Redesigning an antibody against DNA polymerase III subunit alpha

Target, DNA polymerase III subunit alpha: MASDLMLHEGKMVRIVADFIADKPVRTKRGDYMKFGTFLDVEGSFIDTVHFPPSLKQYPLNTAGIYLIEGKVVLDFGCPSIEVSWIGRMPLKPDPRSE

Starting antibody Fv, numbered sequentially along each chain: VH: QVQLVQSGAEVKKPGSSVKVSCKASGGSFDIYRFSWVRQAPGQGLEWMGRILPIIGRINYAQKFQGRVTITADKSTSTAYMELSSLRSEDTAVYYCARSLDDLVITRLLLAMAVWGQGTAVTVSS VL: DIQMTQSPSSLSASVGDRVTITCRASQSISDYLSWYQQKPGKAPKLLIYAASTLQSGVPSRFSGSGSGTDFTLTITSLQPEDFATYYCQQQDITSTTFGQGTKVEIK

Modelled complex:
């Protein structure tokens, strides 16, 4: 849950969250990166950072629910996830999980 | 209460393939990671790879890349490991193991909390 | 790959002894380390995860410590059922590595 992120600074975490918005930014070297905003199941916002290697392998273009893995970093006292892996969750629950 | 039940022992010839199954019962399947670990006689534990079934993410140990295929069948709650081009040094007990953490736990722990009984695979001519 | 080196490779100890097993990582792994116990003919059993957190159902005589590169498993009062081989394991989201094992013989 996003509420736990402060407890895990510097640690690898995983969150399942809904993609809300992105902000593309050019790096000094001309590559581009993104900041992401996601909403967890409890309604808390999660900020993500997608550096060029991650963004090339895992583009963030499509609405949906994602599994986000990465390291928690603090930016100005606020936690964000430096993404190492991200993948889109299925749109429907697996019937057998009920 | 979850149990992992693996397929029975196998005797194989060099150059062939083996596919070991690992059926999960008594708990959720899709949202946990399943690893394959082998142990040759008198030797230590060797991780082979891991799958997260709900999203289809697979990671292979570099040593086995190209020879191992890990899959999962969500409809039967069963993970599979197939090792091809068998050699005598592939003689081992093959274990499946389920992670401690599911998708709800924020911190990635990846510890292998639940283990199958193991499947003995003997490769001999 | 991160290499995990356990020490000692084997040891003999009496019931009631304090036993210490160490595990060293070739590079920092923070607290991403687990300990397992394996008895002959059986699957491994998780003892400790996140370096120091005791798994449910594991006796309190087991404890883990360390962070970074150096980790320790301690058994404070060795019991006859603790005869086993012990493995450390570093955890990583793409790959993982076991130490080579430490055989504990009760004598």

None of these antibodies has been made or assayed, so every structure and outcome is a computed prediction.

1. What happens with heavy-chain Arg107→Lys and Leu109→Arg, both in CDR-H3? The variant ranks far worse than the start. Arg107 originally lies against target His8 and Lys11, while Leu109 has no steady contact. The swaps add positive charge, perhaps unwelcome near Lys11, but no reliable pose emerges to confirm this.

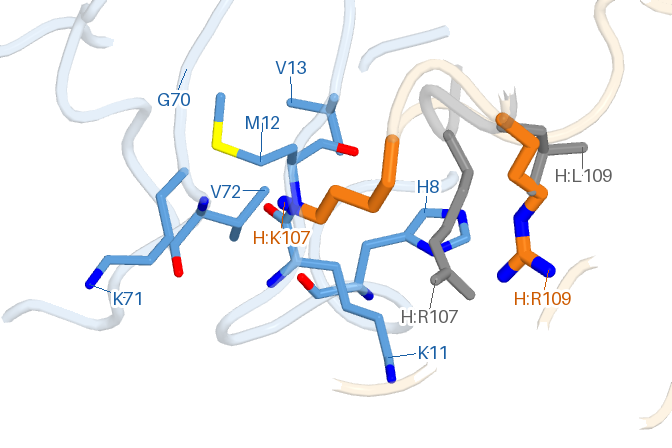
Heavy-chain Arg107→Lys and Leu109→Arg overlaid on the earlier pose near target His8 and Lys11, with old side chains gray, new ones orange and target residues blue. Each close-up shows one of several predicted models, with close polar atoms joined by dashes; the text goes by what most predictions agree on, which may be fewer bonds.

2. How does heavy-chain Arg107→Tyr fare alongside light-chain Asp31→Ser in CDR-L1? The pair is predicted to bind far more weakly. Tyrosine removes a like charge beside target Lys11, but serine cannot make Asp31's salt bridge to that lysine. With the pose uncertain, either swap could be responsible.

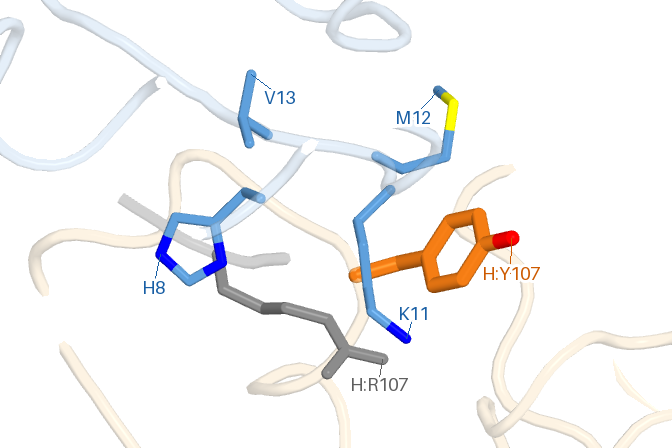
Heavy-chain Arg107→Tyr overlaid on the earlier pose near target His8 and Lys11.

3. What follows from heavy-chain Ile54→Asp in CDR-H2 and Leu108→Lys in CDR-H3? They are predicted to destabilize the complex severely, leaving no dependable pose. Ile54 normally touches target Met89 and Pro90, and Leu108 covers Met12, Val13, Arg14 and Glu69. Burying charges in place of these nonpolar side chains is probably costly.

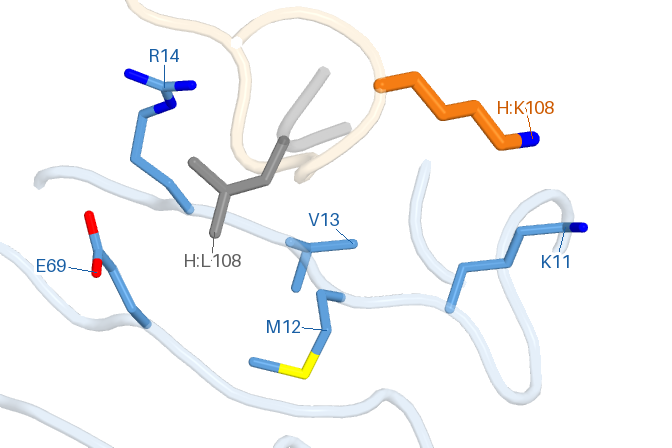
Heavy-chain Leu108→Lys overlaid on the earlier pose near target Met12, Arg14 and Glu69.

4. What about heavy-chain Thr106→Ile with Leu108→Pro? This design scores far below the start and has no clear placement. The original residues form backbone hydrogen bonds with a target strand, Thr106 to Arg14 and Leu108 to Met12. Proline lacks an amide hydrogen and may disrupt that pairing.

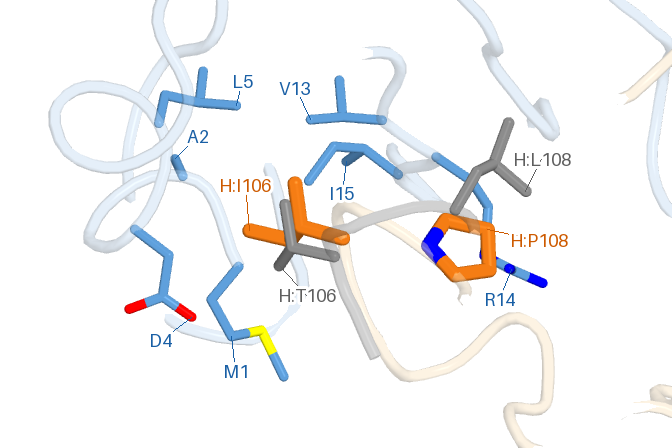
Heavy-chain Thr106→Ile and Leu108→Pro overlaid on the earlier pose near target Val13, Arg14 and Ile15.

5. How do heavy-chain Arg57→Lys in CDR-H2 and Thr106→Leu compare? The variant is expected to be a stronger binder and becomes the working design. Leu106 gives up threonine's hydrogen bond to target Met1 but keeps the backbone bond to Arg14 and packing on His8, Val13 and Ile15, while reaching Asp4. Lys57 loses arginine's contact with target Trp85. Fuller nonpolar packing between the target's helix and strand plausibly explains the gain, though neither swap is tried alone.

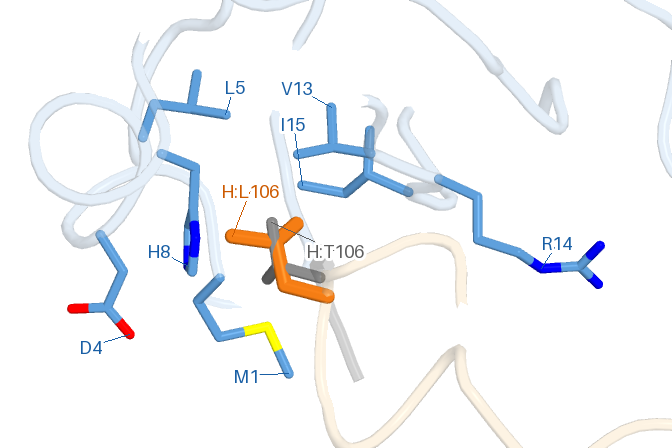
Heavy-chain Thr106→Leu among target Asp4, His8, Val13 and Ile15.

6. Where do heavy-chain Leu52→Tyr in CDR-H2 and Asp102→Ile in CDR-H3 lead? The result ranks far worse than the working design, without a trustworthy pose. Before the swaps, Leu52 rests on target Trp85 and Asp102 forms a salt bridge with Arg14. Isoleucine cannot supply that charge, and tyrosine may be too bulky.

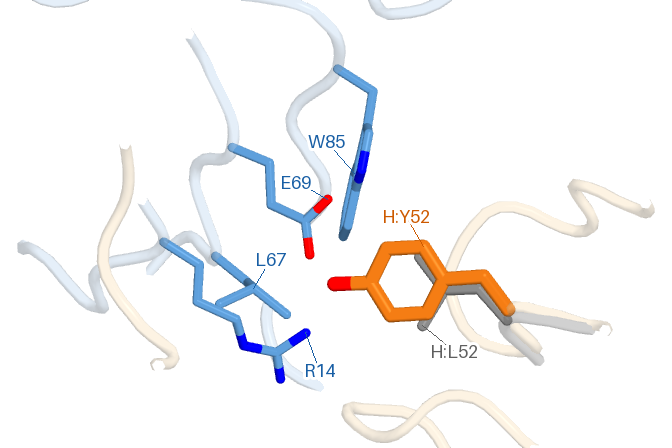
Heavy-chain Leu52→Tyr overlaid on the earlier pose near target Leu67 and Trp85.

7. What comes of heavy-chain Asp30→Arg in CDR-H1, with Leu103→Phe and Leu108→Asn in CDR-H3? A much weaker binder is expected. In the working design, Asp30 touches target Pro90 and Leu103 meets Arg14 and Val16. Polar asparagine may suit Leu108's site by target Met12 poorly, but an unsettled pose and simultaneous swaps obscure the cause.

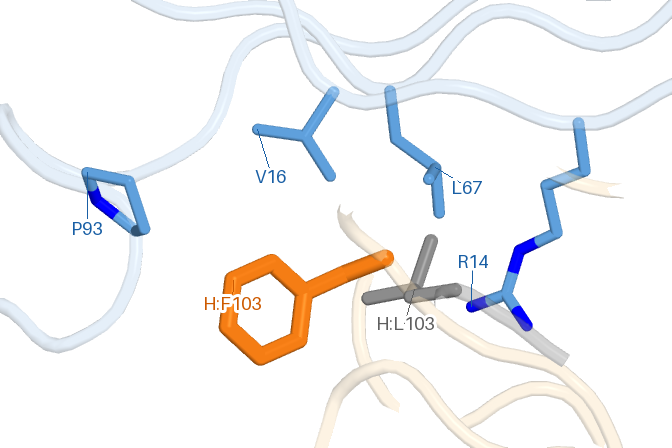
Heavy-chain Leu103→Phe near target Arg14, Val16 and Leu67.

8. What do heavy-chain Asp102→Asn and light-chain Tyr32→Phe in CDR-L1 do? They score far below the working design and yield no reliable pose. Tyr32 only grazes target Lys11 and Met12, whereas Asp102 pairs with Arg14. Asparagine keeps the shape without the charge, so, as in step 6, the missing salt bridge is a suspect.

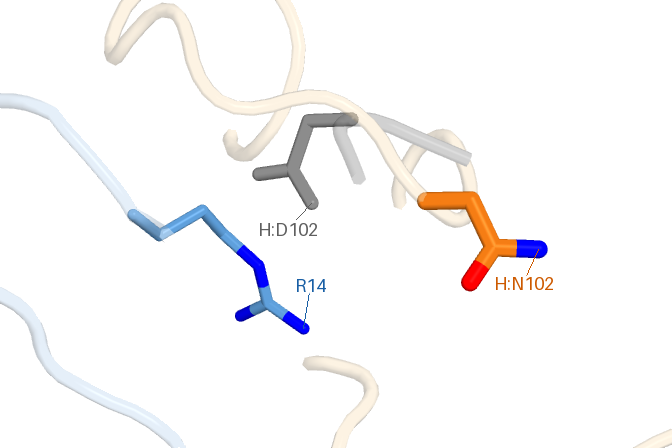
Heavy-chain Asp102→Asn overlaid on the earlier pose beside target Arg14.

9. What is the effect of heavy-chain Ser28→Met in CDR-H1, heavy-chain Ile54→Leu and light-chain Tyr32→Glu? Together they are predicted to stabilize the complex, and all enter the working design. Met28 reaches target Pro90, where serine had no steady contact. Leu54 keeps isoleucine's contact with Trp85 and adds Leu67. Glu32 makes no lasting contact, and heavy-chain Leu108 stops packing on target Arg14. Wider coverage of the nonpolar patch is a likely benefit, though the credit cannot be divided.

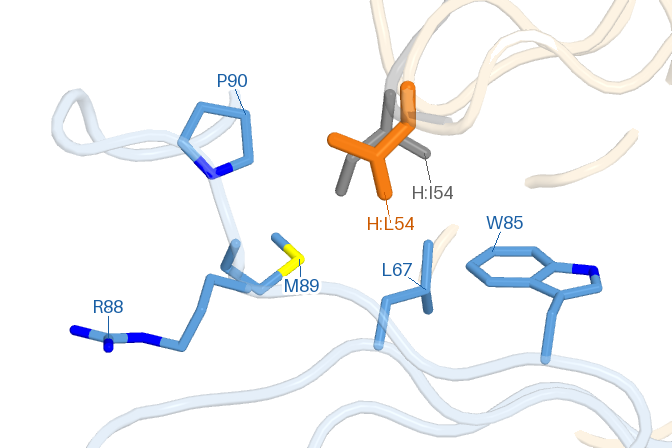
Heavy-chain Ile54→Leu near target Leu67 and Trp85.

10. How does the complex respond to heavy-chain Ile31→Trp in CDR-H1 and Ile55→Val in CDR-H2? The variant is predicted to bind much more weakly. Yet Trp31 retains the backbone hydrogen bond to target Arg14 and the packing on Leu67, Met89 and Pro90, while Val55 still meets Tyr58 and Trp85. The contacts do not explain the drop.

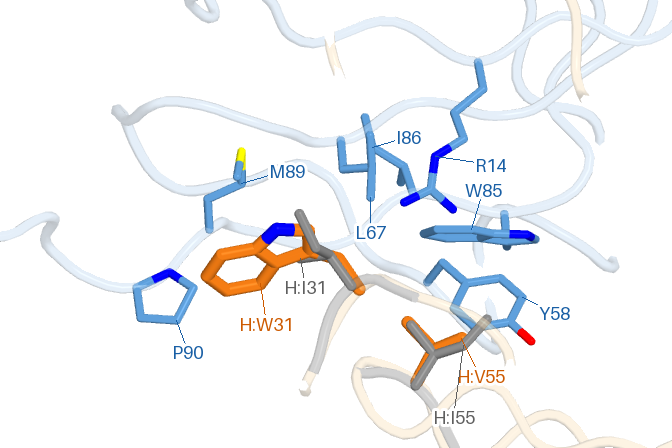
Heavy-chain Ile31→Trp and Ile55→Val near target Tyr58, Leu67, Trp85 and Met89.

11. What happens with heavy-chain Asp30→Gly and Tyr32→Leu in CDR-H1, plus Leu103→Ala? The design ranks far worse. Faint contacts from Asp30 to target Pro90 and from Tyr32 to Arg14 disappear, as does Leu103's packing on Val16. Alanine seems too short to reach, and glycine may loosen CDR-H1.

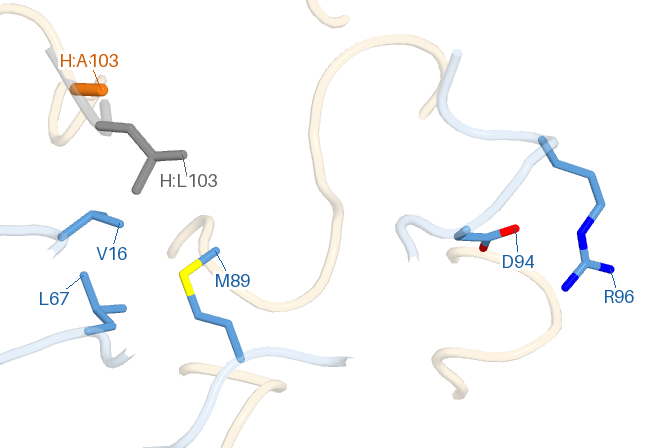
Heavy-chain Leu103→Ala near target Val16 and Leu67.

12. And heavy-chain Gly27→Tyr with Met28→Pro, both in CDR-H1? They are predicted to destabilize the complex greatly. Met28's packing on target Pro90 is lost, and the new residues merely brush Arg96, with Tyr27 also skimming Glu98. Heavy-chain Ile31, Leu54 and Ile55 lose their respective contacts with target Leu67, Trp85 and Tyr58, suggesting that a reshaped loop shifts its neighbors.

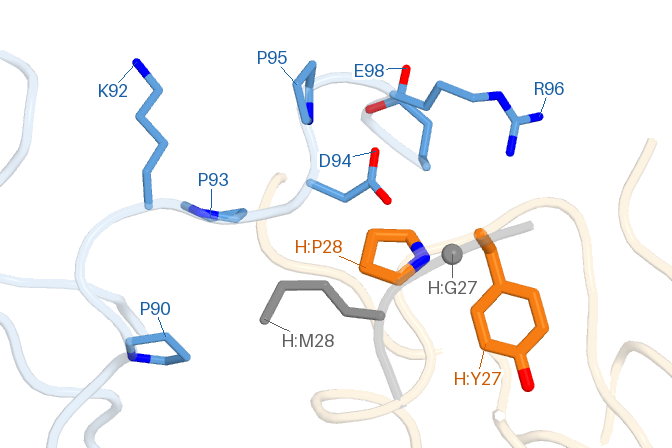
Heavy-chain Gly27→Tyr and Met28→Pro near target Pro90, Arg96 and Glu98.

13. How do heavy-chain Asp30→Ser and Leu103→Phe fare? The pair scores below the working design. Ser30 grazes target Pro90 just as aspartate does, and Phe103 extends leucine's Val16 contact to Arg14 and Leu67. Touching more residues does not guarantee a better fit: the ring may crowd the site, or Asp30's charge may matter.

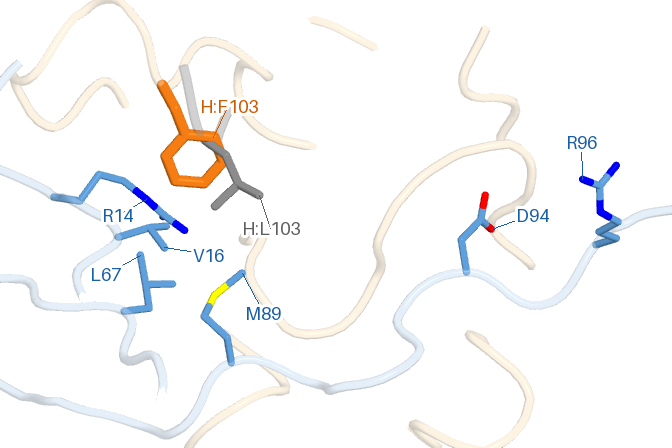
Heavy-chain Leu103→Phe among target Arg14, Val16 and Leu67.

14. What results from heavy-chain Leu52→Ile and light-chain Ser30→Asp in CDR-L1? The variant is predicted to bind more tightly, and both swaps join the working design. Ile52 sits against target Trp85 as leucine did. Asp30 loses serine's hydrogen bond to target Lys11, and heavy-chain Arg107 leaves His8. The contacts offer no clear reason, though extra negative charge near Lys11 could help at a distance.

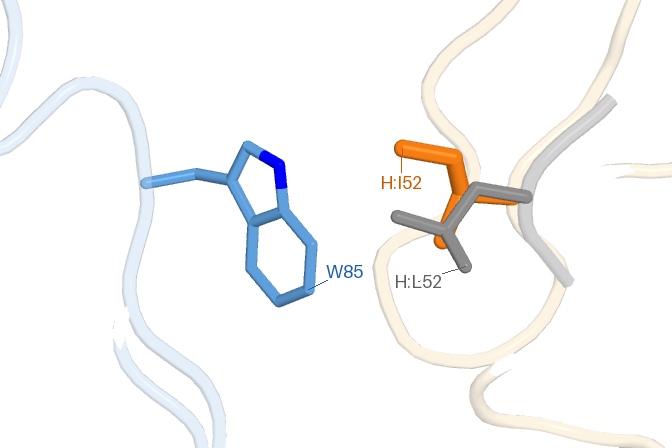
Heavy-chain Leu52→Ile beside target Trp85.

15. What about heavy-chain Phe29→Ser in CDR-H1, with Arg107→Asn and Leu108→His? This combination is expected to be a far weaker binder, and its pose is uncertain. Phe29 has no steady target contact but may support its loop, and Arg107 sits near target Lys11. Histidine replaces Leu108's nonpolar packing against Met12 and Glu69, possibly a poor exchange.

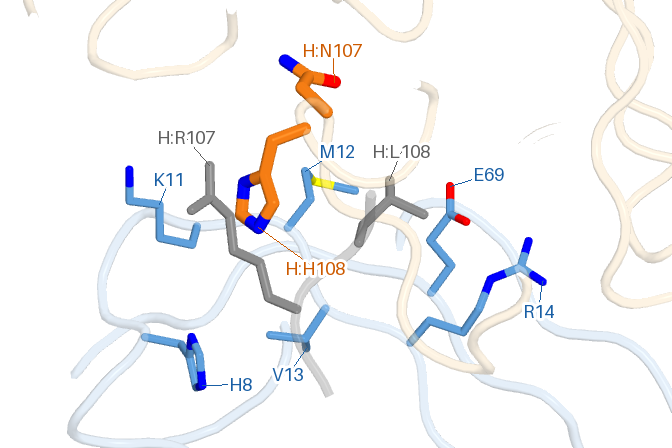
Heavy-chain Arg107→Asn and Leu108→His overlaid on the earlier pose near target Lys11, Met12 and Glu69.

16. How do heavy-chain Lys57→Gly and light-chain Glu32→Pro turn out? They rank far worse, with no dependable pose. Lys57 only brushes target Tyr58 and Trp85, and Glu32 has no steady partner, so contacts explain little. Glycine and proline may instead alter the loop backbones.

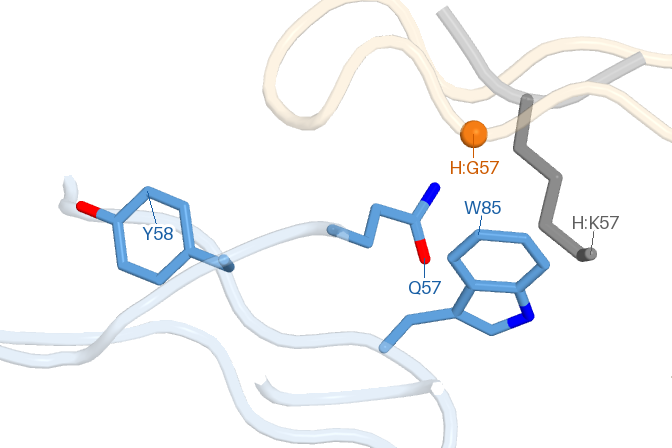
Heavy-chain Lys57→Gly overlaid on the earlier pose near target Tyr58 and Trp85.

The best design is that of step 14, which ranks far better than the start and has a confidently predicted interface. It carries heavy-chain Ser28→Met, Leu52→Ile, Ile54→Leu, Arg57→Lys and Thr106→Leu, with light-chain Ser30→Asp and Tyr32→Glu.

Its sequence: VH: QVQLVQSGAEVKKPGSSVKVSCKASGGMFDIYRFSWVRQAPGQGLEWMGRIIPLIGKINYAQKFQGRVTITADKSTSTAYMELSSLRSEDTAVYYCARSLDDLVILRLLLAMAVWGQGTAVTVSS VL: DIQMTQSPSSLSASVGDRVTITCRASQSIDDELSWYQQKPGKAPKLLIYAASTLQSGVPSRFSGSGSGTDFTLTITSLQPEDFATYYCQQQDITSTTFGQGTKVEIK

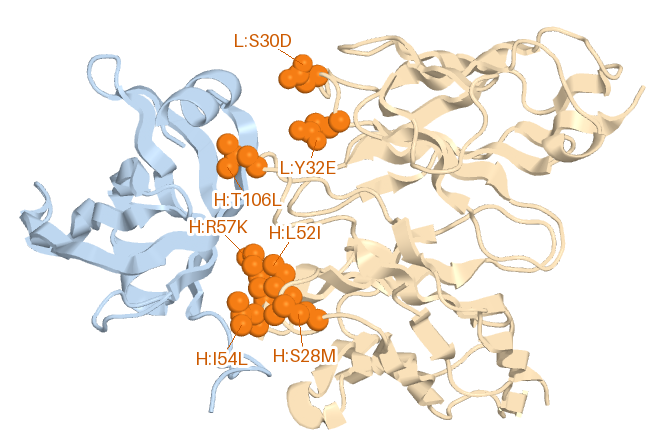
The final complex, with the target pale blue, the antibody pale orange and side chains that differ from the start as orange spheres.

Against this target, the predictions favor a CDR-H3 that pairs backbone to backbone with Met12 and Arg14. Leucine suits heavy-chain 106, against the target's helix, as well as 108 by Met12 and 103 by Val16. The target's Tyr58, Leu67, Trp85, Met89 and Pro90 call for medium-sized nonpolar side chains, supplied by heavy-chain Met28, Ile31, Ile52, Leu54 and Ile55.

The favored charge pairs are heavy-chain Asp101 with target Arg14, heavy-chain Arg33 with Glu69, and light-chain Asp31 with Lys11. Heavy-chain Asp102 and Arg107 also look worth keeping, since every variant replacing either ranks far worse.

The predictions argue against polar or charged residues at heavy-chain 108, aromatic rings at 31, 52 or 103, and new prolines or glycines in the binding loops. Because the swaps always come in groups, these single-position preferences remain inferences.